An isoleucine at the end of a helix offered a nonpolar foothold in an otherwise largely polar site on the target, a DUF2622 domain-containing protein from an unclassified Cupriavidus. The binder was an antibody Fv. All structures and outcomes here came from a model's prediction of the interface, and none was measured in an assay.

The target sequence was: MQYLVRVTIHNGTGEEYAALHKQMEAISFHRYVRDGSTGKYSVLPDATYIGERAEDGGSIRDAVSRIAATCAPAKAAPEVFVTLSSGTWWSGLRQAA

The starting antibody was: VH: QVQLVQSGAEVKKPGSSVKVSCKASGGTLSKQSISWVRQAPGQGLEWMGWINRMSGATHYAQKFQGRVTITADESTSTAYMELSSLRSEDTAVYYCARYLIGFDYWGQGTLVTVSS VL: DIQMTQSPSSLSASVGDRVTITCRASQGINKFLNWYQQKPGKAPKLLIYDGSKLYSGVPSRFSGSGSGTDFTLTISSLQPEDFATYYCQQLHTVSWTFGQGTKVEIK

Backbone model:
């Protein structure tokens, strides 16, 4: 199943979000999408991630909540939103380097 | 059925390198990030590092930084862990495992014995 | 790194006994602690995650509690298949560390 995940770290710093982006990779999530026709990658906005996993959405939510909390341990509980994705469409995204 | 299948046991001399393979089969497991964890005889578990197979991103435990290299071959759904400059204390069972809320799927383990 | 210390290192128990294993972290780790069971020659199995949540398919006789630095795994009525070594693991930092293990043996 493909999941889309959105995270907000309350008053999060650039360093905290950089850590979040890195640690989401550990659970098979990344913040870019690939254009199937060109092979080029675009960067998802803010702390938005996409990934393929077989586990239920509640397990994804629990793992992401832990990761976000550990990236910003002095901050209030992070906001975490997890949804299934059946397709993606985008415009105006930055191209990945 | 999802599986992580590792290469066979190896005997190595000090100062050499070892490369252990971990092949994923079934479901989305072939696209998922993989960690390497080792266990020396009679000892606890040590996490070594992970790779995101889709992006190629890696992270290594500080203890192994400079000696471990984790790679993946997307076409064969196989991840590799190479440990260099082997010492006798590197004798261990090496596991690959997937991670989400914890390590819930493990390979069968690969015994690496380092002896002179 | 966060050091994880388990107590006891080993224990002997009979089938039907209530077994309690503790794990202490060298600093606060919130609730981000997992418990694993390992039998000889086999990979570990996940039992409990996030301090107290039961992993899918794990029998309800296993329970976890605690937060901060002190955590407990409880087996309410020990079964023959529960003789194994148990490990805790902290997931609060990017450098995931395990306890040294607690061996549960038949009395």
């Amino acid at each position: 199943m493909q999941y889309l995940v959105r995270v907000t770290i309350h008053n999060g710093t650039g360093e905290e979000y950089a850590a979040l982006h890195k640690q989401m990779e550990a659970i098979s999530f990344h913040r870019y999408v690939r254009d199937g026709s060109t092979g080029k990658y675009s960067v998802l906005p803010d702390a938005t991630y996409i990934g393929e996993r077989a586990e239920d959405g509640g397990s994804i939510r629990d793992a992401v909540s832990r990761i976000a909390a550990t990236c910003a341990p002095a901050k209030a509980a992070p906001e975490v939103f997890v949804t299934l994705s059946s397709g993606t469409w985008w415009s105006g995204l930055r191209q990945a380097a | 059925q999802v599986q992580l299948v590792q290469s066979g046991a190896e005997v190595k001399k000090p100062g050499s390198s070892v490369k252990v393979s971990c092949k994923a089969s079934g479901g989305t497991l072939s696209k998922q990030s993989i960690s390497w964890v080792r266990q020396a005889p009679g000892q606890g578990l040590e996490w070594m590092g992970w790779i995101n197979r889709m992006s190629g991103a890696t992270h290594y435990a500080q203890k192994f930084q400079g000696r471990v290299t984790i790679t993946a071959d997307e076409s064969t759904s196989t991840a590799y862990m190479e440990l260099s400059s082997l010492r006798s204390e590197d004798t261990a069972v090496y596991y690959c495992a997937r991670y989400l809320i914890g390590f819930d799927y493990w390979g069968q383990g690969t015994l690496v014995t380092v002896s002179s | 790194d966060i050091q994880m210390t388990q107590s006891p290192s080993s224990l002997s128990a009979s089938v039907g006994d209530r077994v309690t294993i503790t794990c202490r972290a060298s600093q606060g780790i919130n609730k981000f602690l997992n418990w694993y069971q390992q039998k000889p020659g086999k990979a570990p199995k996940l039992l409990i995650y996030d301090g107290s949540k039961l992993y899918s398919g794990v029998p309800s006789r296993f329970s976890g509690s605690g937060s901060g630095t002190d955590f407990t795994l409880t087996i309410s009525s020990l079964q023959p298949e529960d003789f194994a070594t148990y490990y805790c693991q902290q997931l609060h930092t990017v450098s995931w560390t395990f306890g040294q293990g607690t061996k549960v043996e038949i009395k």

Residues are numbered sequentially along each chain. The isoleucine, target I27, met the heavy-chain CDR-H3 loop, while CDR-H1 and CDR-H2 gathered around target E25. The light chain lay mostly along the helix carrying target D62 and R66. Each design was made from the best one so far, the working design, and compared with it.

Heavy-chain N52→R was predicted to impair binding. In CDR-H2, the asparagine had hydrogen-bonded to both the side chain and the backbone of target E25. Arginine replaced those bonds with a salt bridge and reached target S28 and H30. A short polar group fitted to the backbone may have been worth more here than a complementary charge.

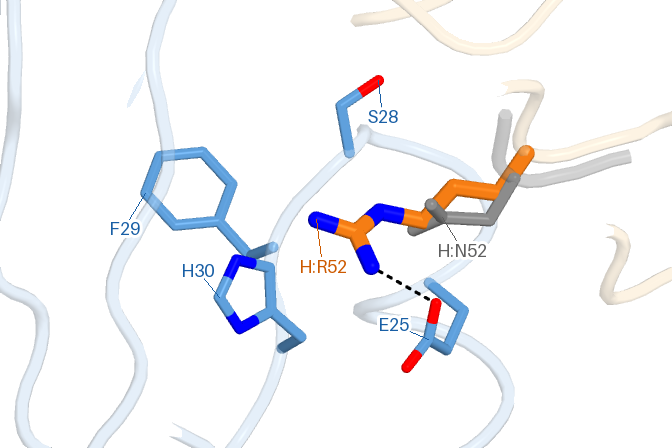
Heavy-chain N52→R is shown near target E25, S28, F29 and H30, with the old side chain gray, the new one orange and target residues blue. In every panel, a dashed line is a polar contact in that particular model; some don't hold up in repeat predictions, and the text doesn't count them.

Light-chain F32→H also brought a predicted loss. The CDR-L1 phenylalanine had rested against target R66, A69 and T70, whereas histidine no longer reached the alanine. The hydrogen bond from light-chain Y49 to target D62 went too. The smaller, more polar ring probably covered this helix less well.

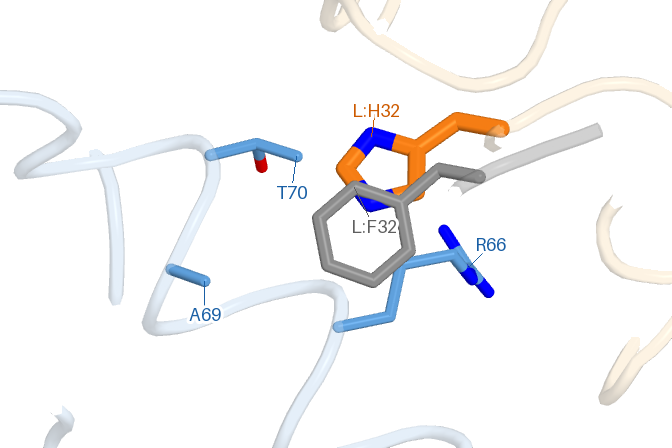
Light-chain F32→H is shown beside target R66, A69 and T70.

With heavy-chain L100→E, predicted binding was sharply reduced. This CDR-H3 leucine had nestled among target I27, R53, E55, S59, I60 and A63. The model could not place the mutant reliably, so its contacts were unknown. Burying a carboxylate between the target's isoleucines, close to its E55, would plausibly be costly.

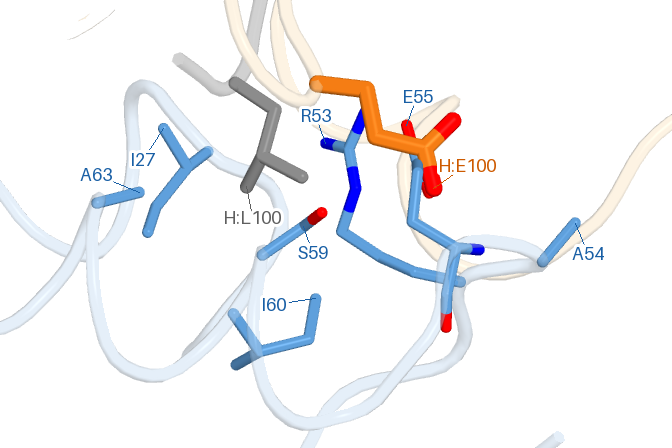
Heavy-chain L100→E is laid onto the earlier pose among target I27, R53, A54, E55, S59, I60 and A63.

Heavy-chain W50→H gave a large predicted loss. The broad tryptophan ring in CDR-H2 had spanned target K22, E25 and A26, but histidine made no lasting contact. Nearby, heavy-chain S33 lost several of its original interactions, suggesting that the tryptophan also helped seat its neighbours against the helix.

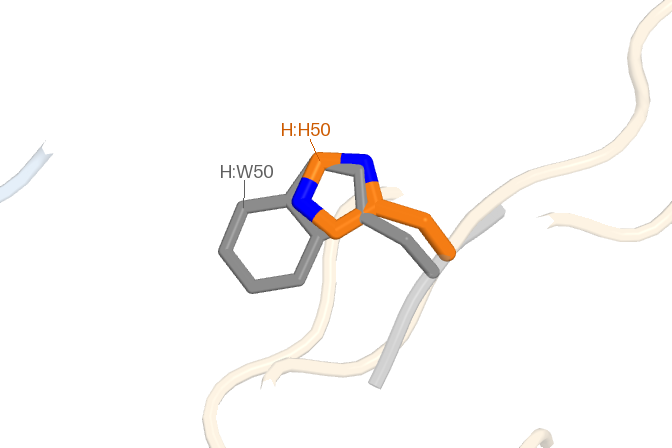
Heavy-chain W50→H is shown with the old binder laid onto the new pose and no target residue near enough to draw.

Heavy-chain S33→I was predicted to impair binding severely. The CDR-H1 serine had sat against target A26 and hydrogen-bonded to the backbone of target E25 and S28. No dependable arrangement emerged for the mutant. So close to the target's main chain, there was probably too little room for a branched side chain.

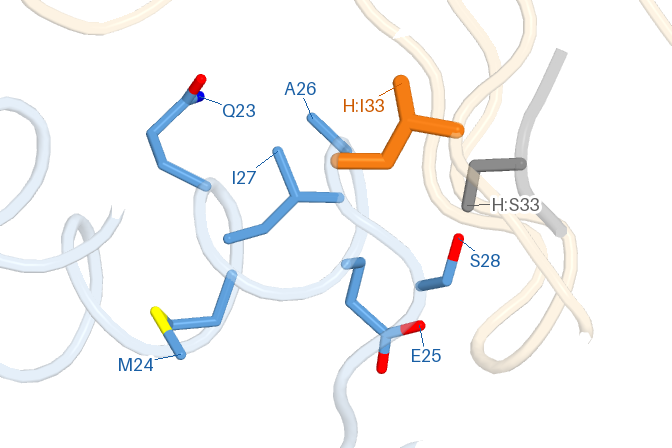
Heavy-chain S33→I is laid onto the earlier pose beside target Q23 through S28.

Heavy-chain Y99→L improved predicted binding. Leucine kept this CDR-H3 position's packing against target I27 and its backbone hydrogen bond to target R53, but gave up the tyrosine's contacts with target R66. That arginine now bonded to the backbone of heavy-chain L100, and light-chain H92 met target T70. The smaller side chain may have let the loop settle more closely. This became the working design.

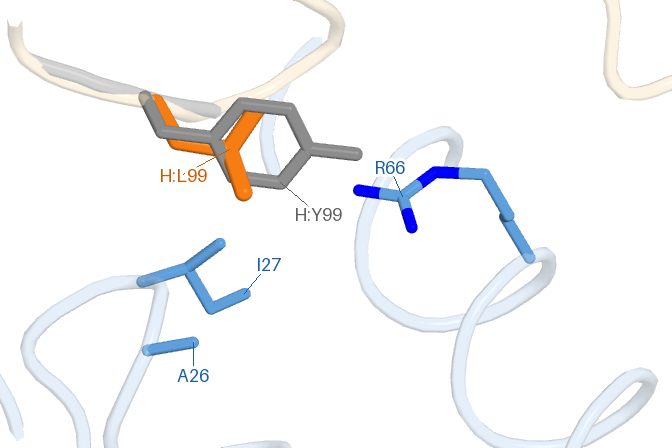
Heavy-chain Y99→L is shown with target A26, I27 and R66.

Combining heavy-chain S55→T and A57→V with light-chain F32→Y left predicted binding about the same. In CDR-H2, threonine kept the hydrogen bond to target E25 and added packing there and at target H30, while valine leaned on target K22 and E25. The tyrosine lost touch with target T70. Either the effects offset one another or each was small, and none of the mutations was kept from this design.

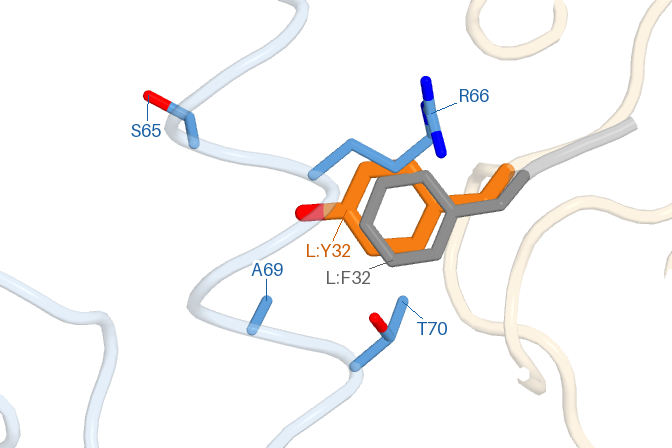
Light-chain F32→Y is shown against target S65, R66, A69 and T70.

Predicted binding fell steeply with heavy-chain W50→M. Like histidine, methionine failed to hold the tryptophan's contacts with target K22, E25 and A26, and heavy-chain S33 again lost its bond to the target E25 backbone. With both a small ring and a flexible hydrophobic chain falling short, the position seemed to need a large, flat surface.

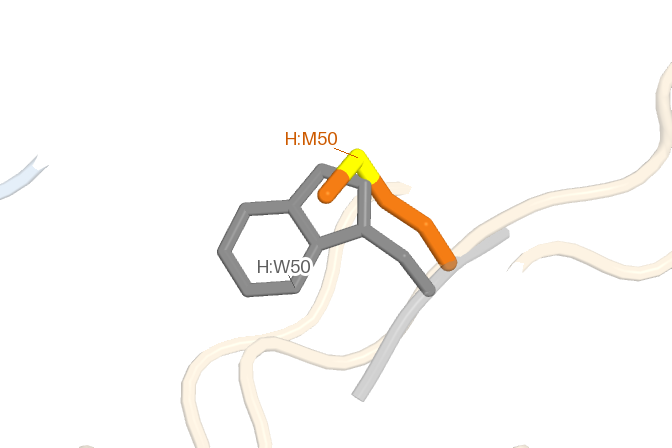
Heavy-chain W50→M is shown with the old binder superimposed on the new pose and no target residue within drawing range.

Heavy-chain T28→I made little difference to predicted binding. The CDR-H1 threonine had touched target E52, and isoleucine extended that contact to target R53 and A54. The added packing gave no evident benefit, and threonine stayed.

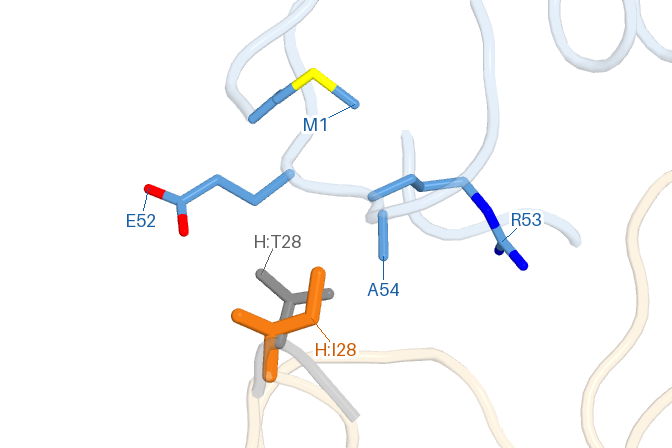
Heavy-chain T28→I is shown near target M1, E52, R53 and A54.

A design with heavy-chain S33→N and N52→H and light-chain F32→Q suffered a large predicted loss. Its placement on the target was uncertain. Both heavy-chain mutations enlarged residues that had bonded to the target backbone around E25, and glutamine removed the ring lying on target R66, A69 and T70. Crowding and lost packing were both plausible, but the blame could not be divided.

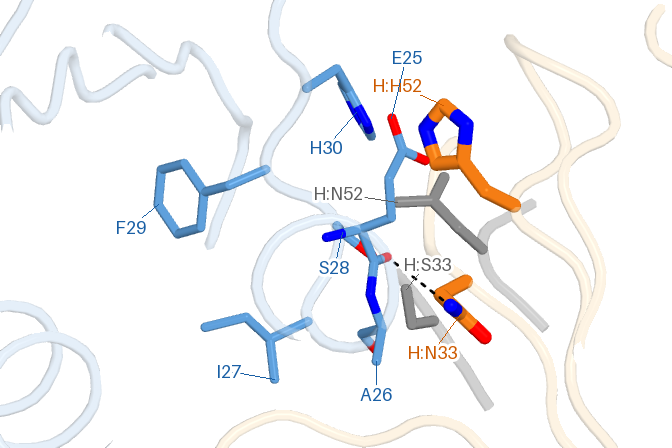
Heavy-chain S33→N and N52→H are shown with target E25 through H30.

Heavy-chain Q32→H, M54→S and L99→Y together reduced predicted binding. Histidine only grazed target S28, where glutamine had packed, and serine lost the methionine's faint contact with target H30. The restored tyrosine bonded to target R66 again, while light-chain H92 left target T70. This agreed with the earlier preference for leucine, though the other mutations may have contributed.

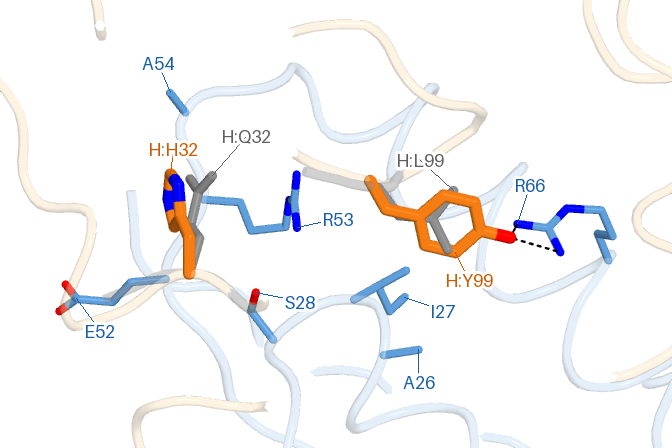
Heavy-chain L99→Y and Q32→H are shown among target A26, I27, S28, E52, R53, A54 and R66.

Heavy-chain Q32→L and L100→S, made with light-chain Y49→K, were predicted to impair binding greatly. The model found no trustworthy placement. Serine would leave much of the space between target I27 and I60 empty, a likely cost. However, the design also replaced the glutamine against target S28 and the framework tyrosine bonded to target D62, so no single cause was isolated.

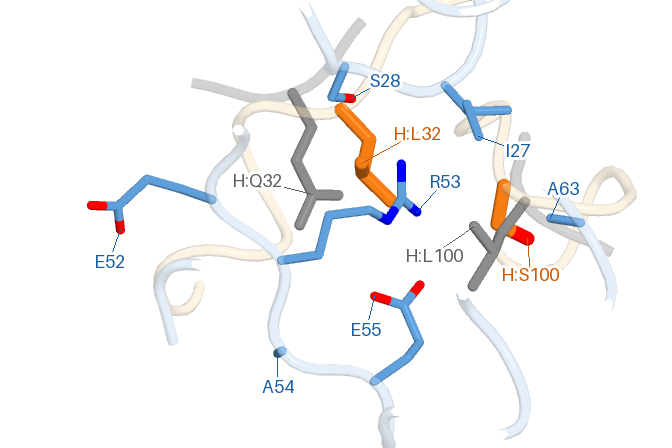
Heavy-chain L100→S and Q32→L are laid onto the earlier pose near target I27, S28, E52, R53, A54, E55 and A63.

After heavy-chain R98→P, predicted binding was essentially unchanged. The CDR-H3 arginine had formed a salt bridge with target E55 but also sat near the positive charge of target R53. Proline engaged neither, so attraction and repulsion may have been removed in similar measure. The working design kept arginine.

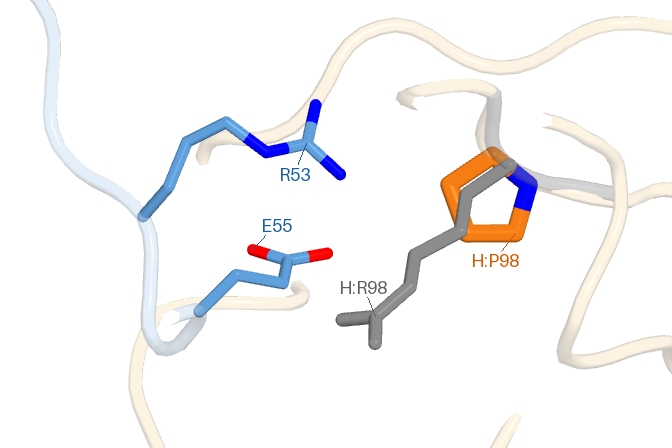
Heavy-chain R98→P is shown beside target R53 and E55.

A large predicted loss followed heavy-chain N52→P, T58→G and L100→Y. With no reliable structure for the complex, only the old contacts offered clues. Proline could not reproduce the asparagine's bonds to target E25, glycine might loosen the backbone that bonded to target K22, and tyrosine might overfill the space beside target I27. Any of these could have been responsible.

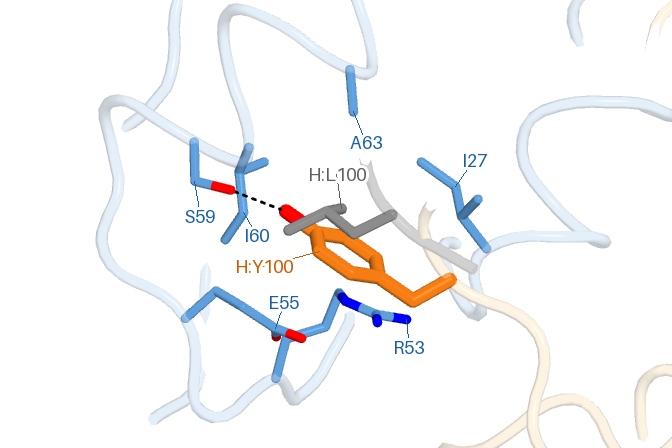
Heavy-chain L100→Y is shown among target I27, R53, E55, S59, I60 and A63.

Heavy-chain S55→T, I101→L and D104→E produced a predicted gain. Threonine kept the bond to target E25 and packed against target E25, H30 and Y32. In CDR-H3, leucine added target D62 to the contacts with target S59 and A63, while glutamate, like the aspartate before it, remained near the like charge of target E55. Heavy-chain Q32 also gained hydrogen bonds to target S28, R53 and the E52 backbone. The threonine had already appeared in a neutral design, hinting at a role for the CDR-H3 changes, but none was tested alone. All three entered the working design.

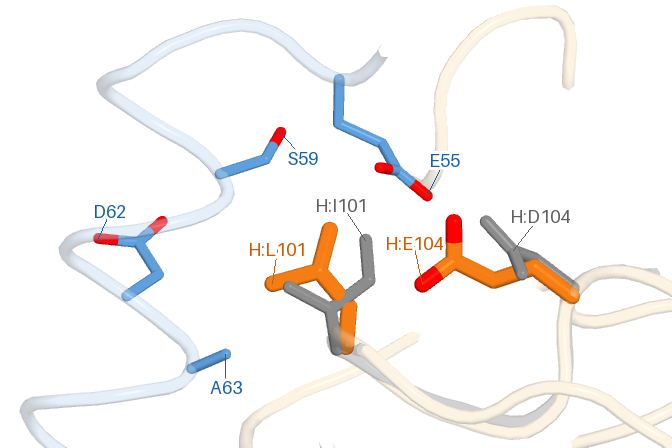
Heavy-chain I101→L and D104→E are shown with target E55, S59, D62 and A63.

Heavy-chain S33→A had no clear effect on predicted binding. Alanine gave up the hydroxyl's hydrogen bonds, yet still touched target A26 and bonded through its own backbone to target S28. Set beside the isoleucine result, this suggested that small size mattered more than the hydroxyl. Serine was retained.

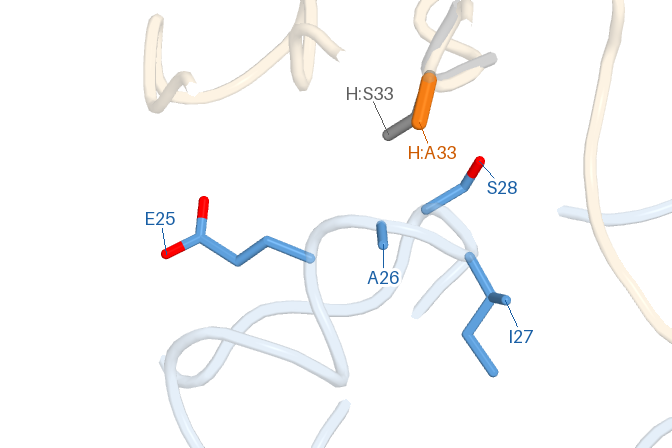
Heavy-chain S33→A is shown against target E25, A26, I27 and S28.

Predicted binding held steady with light-chain V94→D. The CDR-L3 valine had rested on target Q23, which aspartate merely brushed. That contact apparently contributed little, and the mutation was not adopted.

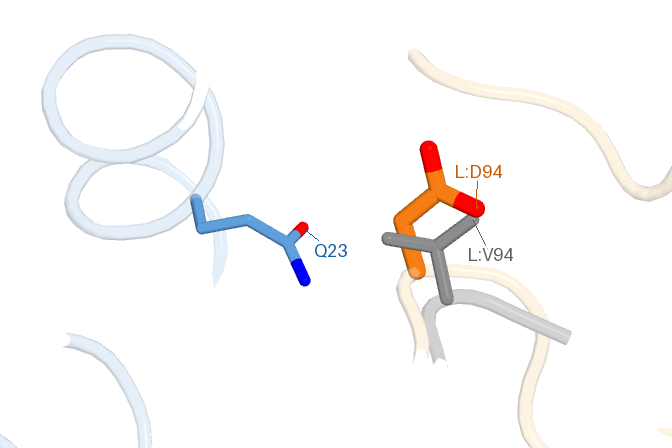
Light-chain V94→D is shown next to target Q23.

Heavy-chain R98→K was likewise predicted to be neutral. In the working design, the arginine no longer made a consistent contact with the target, and neither did lysine. As with proline, the position seemed tolerant, and arginine stayed.

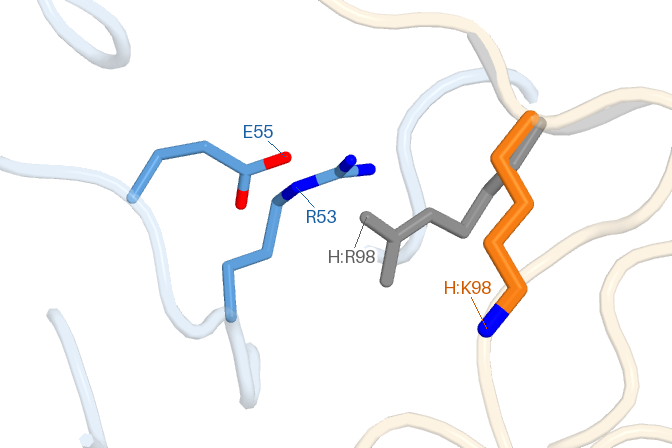
Heavy-chain R98→K is shown near target R53 and E55.

The best design overall carried heavy-chain S55→T, Y99→L, I101→L and D104→E. Its predicted binding was greatly improved over the start, and its interface was modelled with confidence.

Its sequence was: VH: QVQLVQSGAEVKKPGSSVKVSCKASGGTLSKQSISWVRQAPGQGLEWMGWINRMTGATHYAQKFQGRVTITADESTSTAYMELSSLRSEDTAVYYCARLLLGFEYWGQGTLVTVSS VL: DIQMTQSPSSLSASVGDRVTITCRASQGINKFLNWYQQKPGKAPKLLIYDGSKLYSGVPSRFSGSGSGTDFTLTISSLQPEDFATYYCQQLHTVSWTFGQGTKVEIK

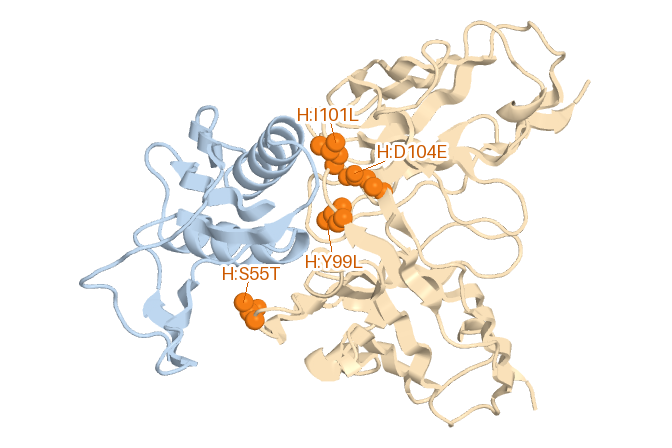
The whole final complex is shown with the target pale blue, the binder pale orange and the side chains that differ from the start as orange spheres.

Against this target, the predictions favored a nonpolar CDR-H3 tip of moderate size. Heavy-chain L100 filled the space by target I27, I60 and A63, and leucine outdid tyrosine at heavy-chain position 99. They also favored the broad ring of heavy-chain W50 across target K22, E25 and A26, with a small serine or alanine at heavy-chain position 33 and the compact hydrogen bonding of heavy-chain N52. Heavy-chain T55, L101 and E104 were supported only as a group. On the helix bearing target R66, light-chain F32 was preferred to histidine, while tyrosine appeared tolerable in one combination. Heavy-chain positions 28 and 98 and light-chain position 94 accepted the changes tried. The predictions argued against a negative charge at heavy-chain position 100, bulk at heavy-chain positions 33 and 52, and a smaller replacement for heavy-chain W50.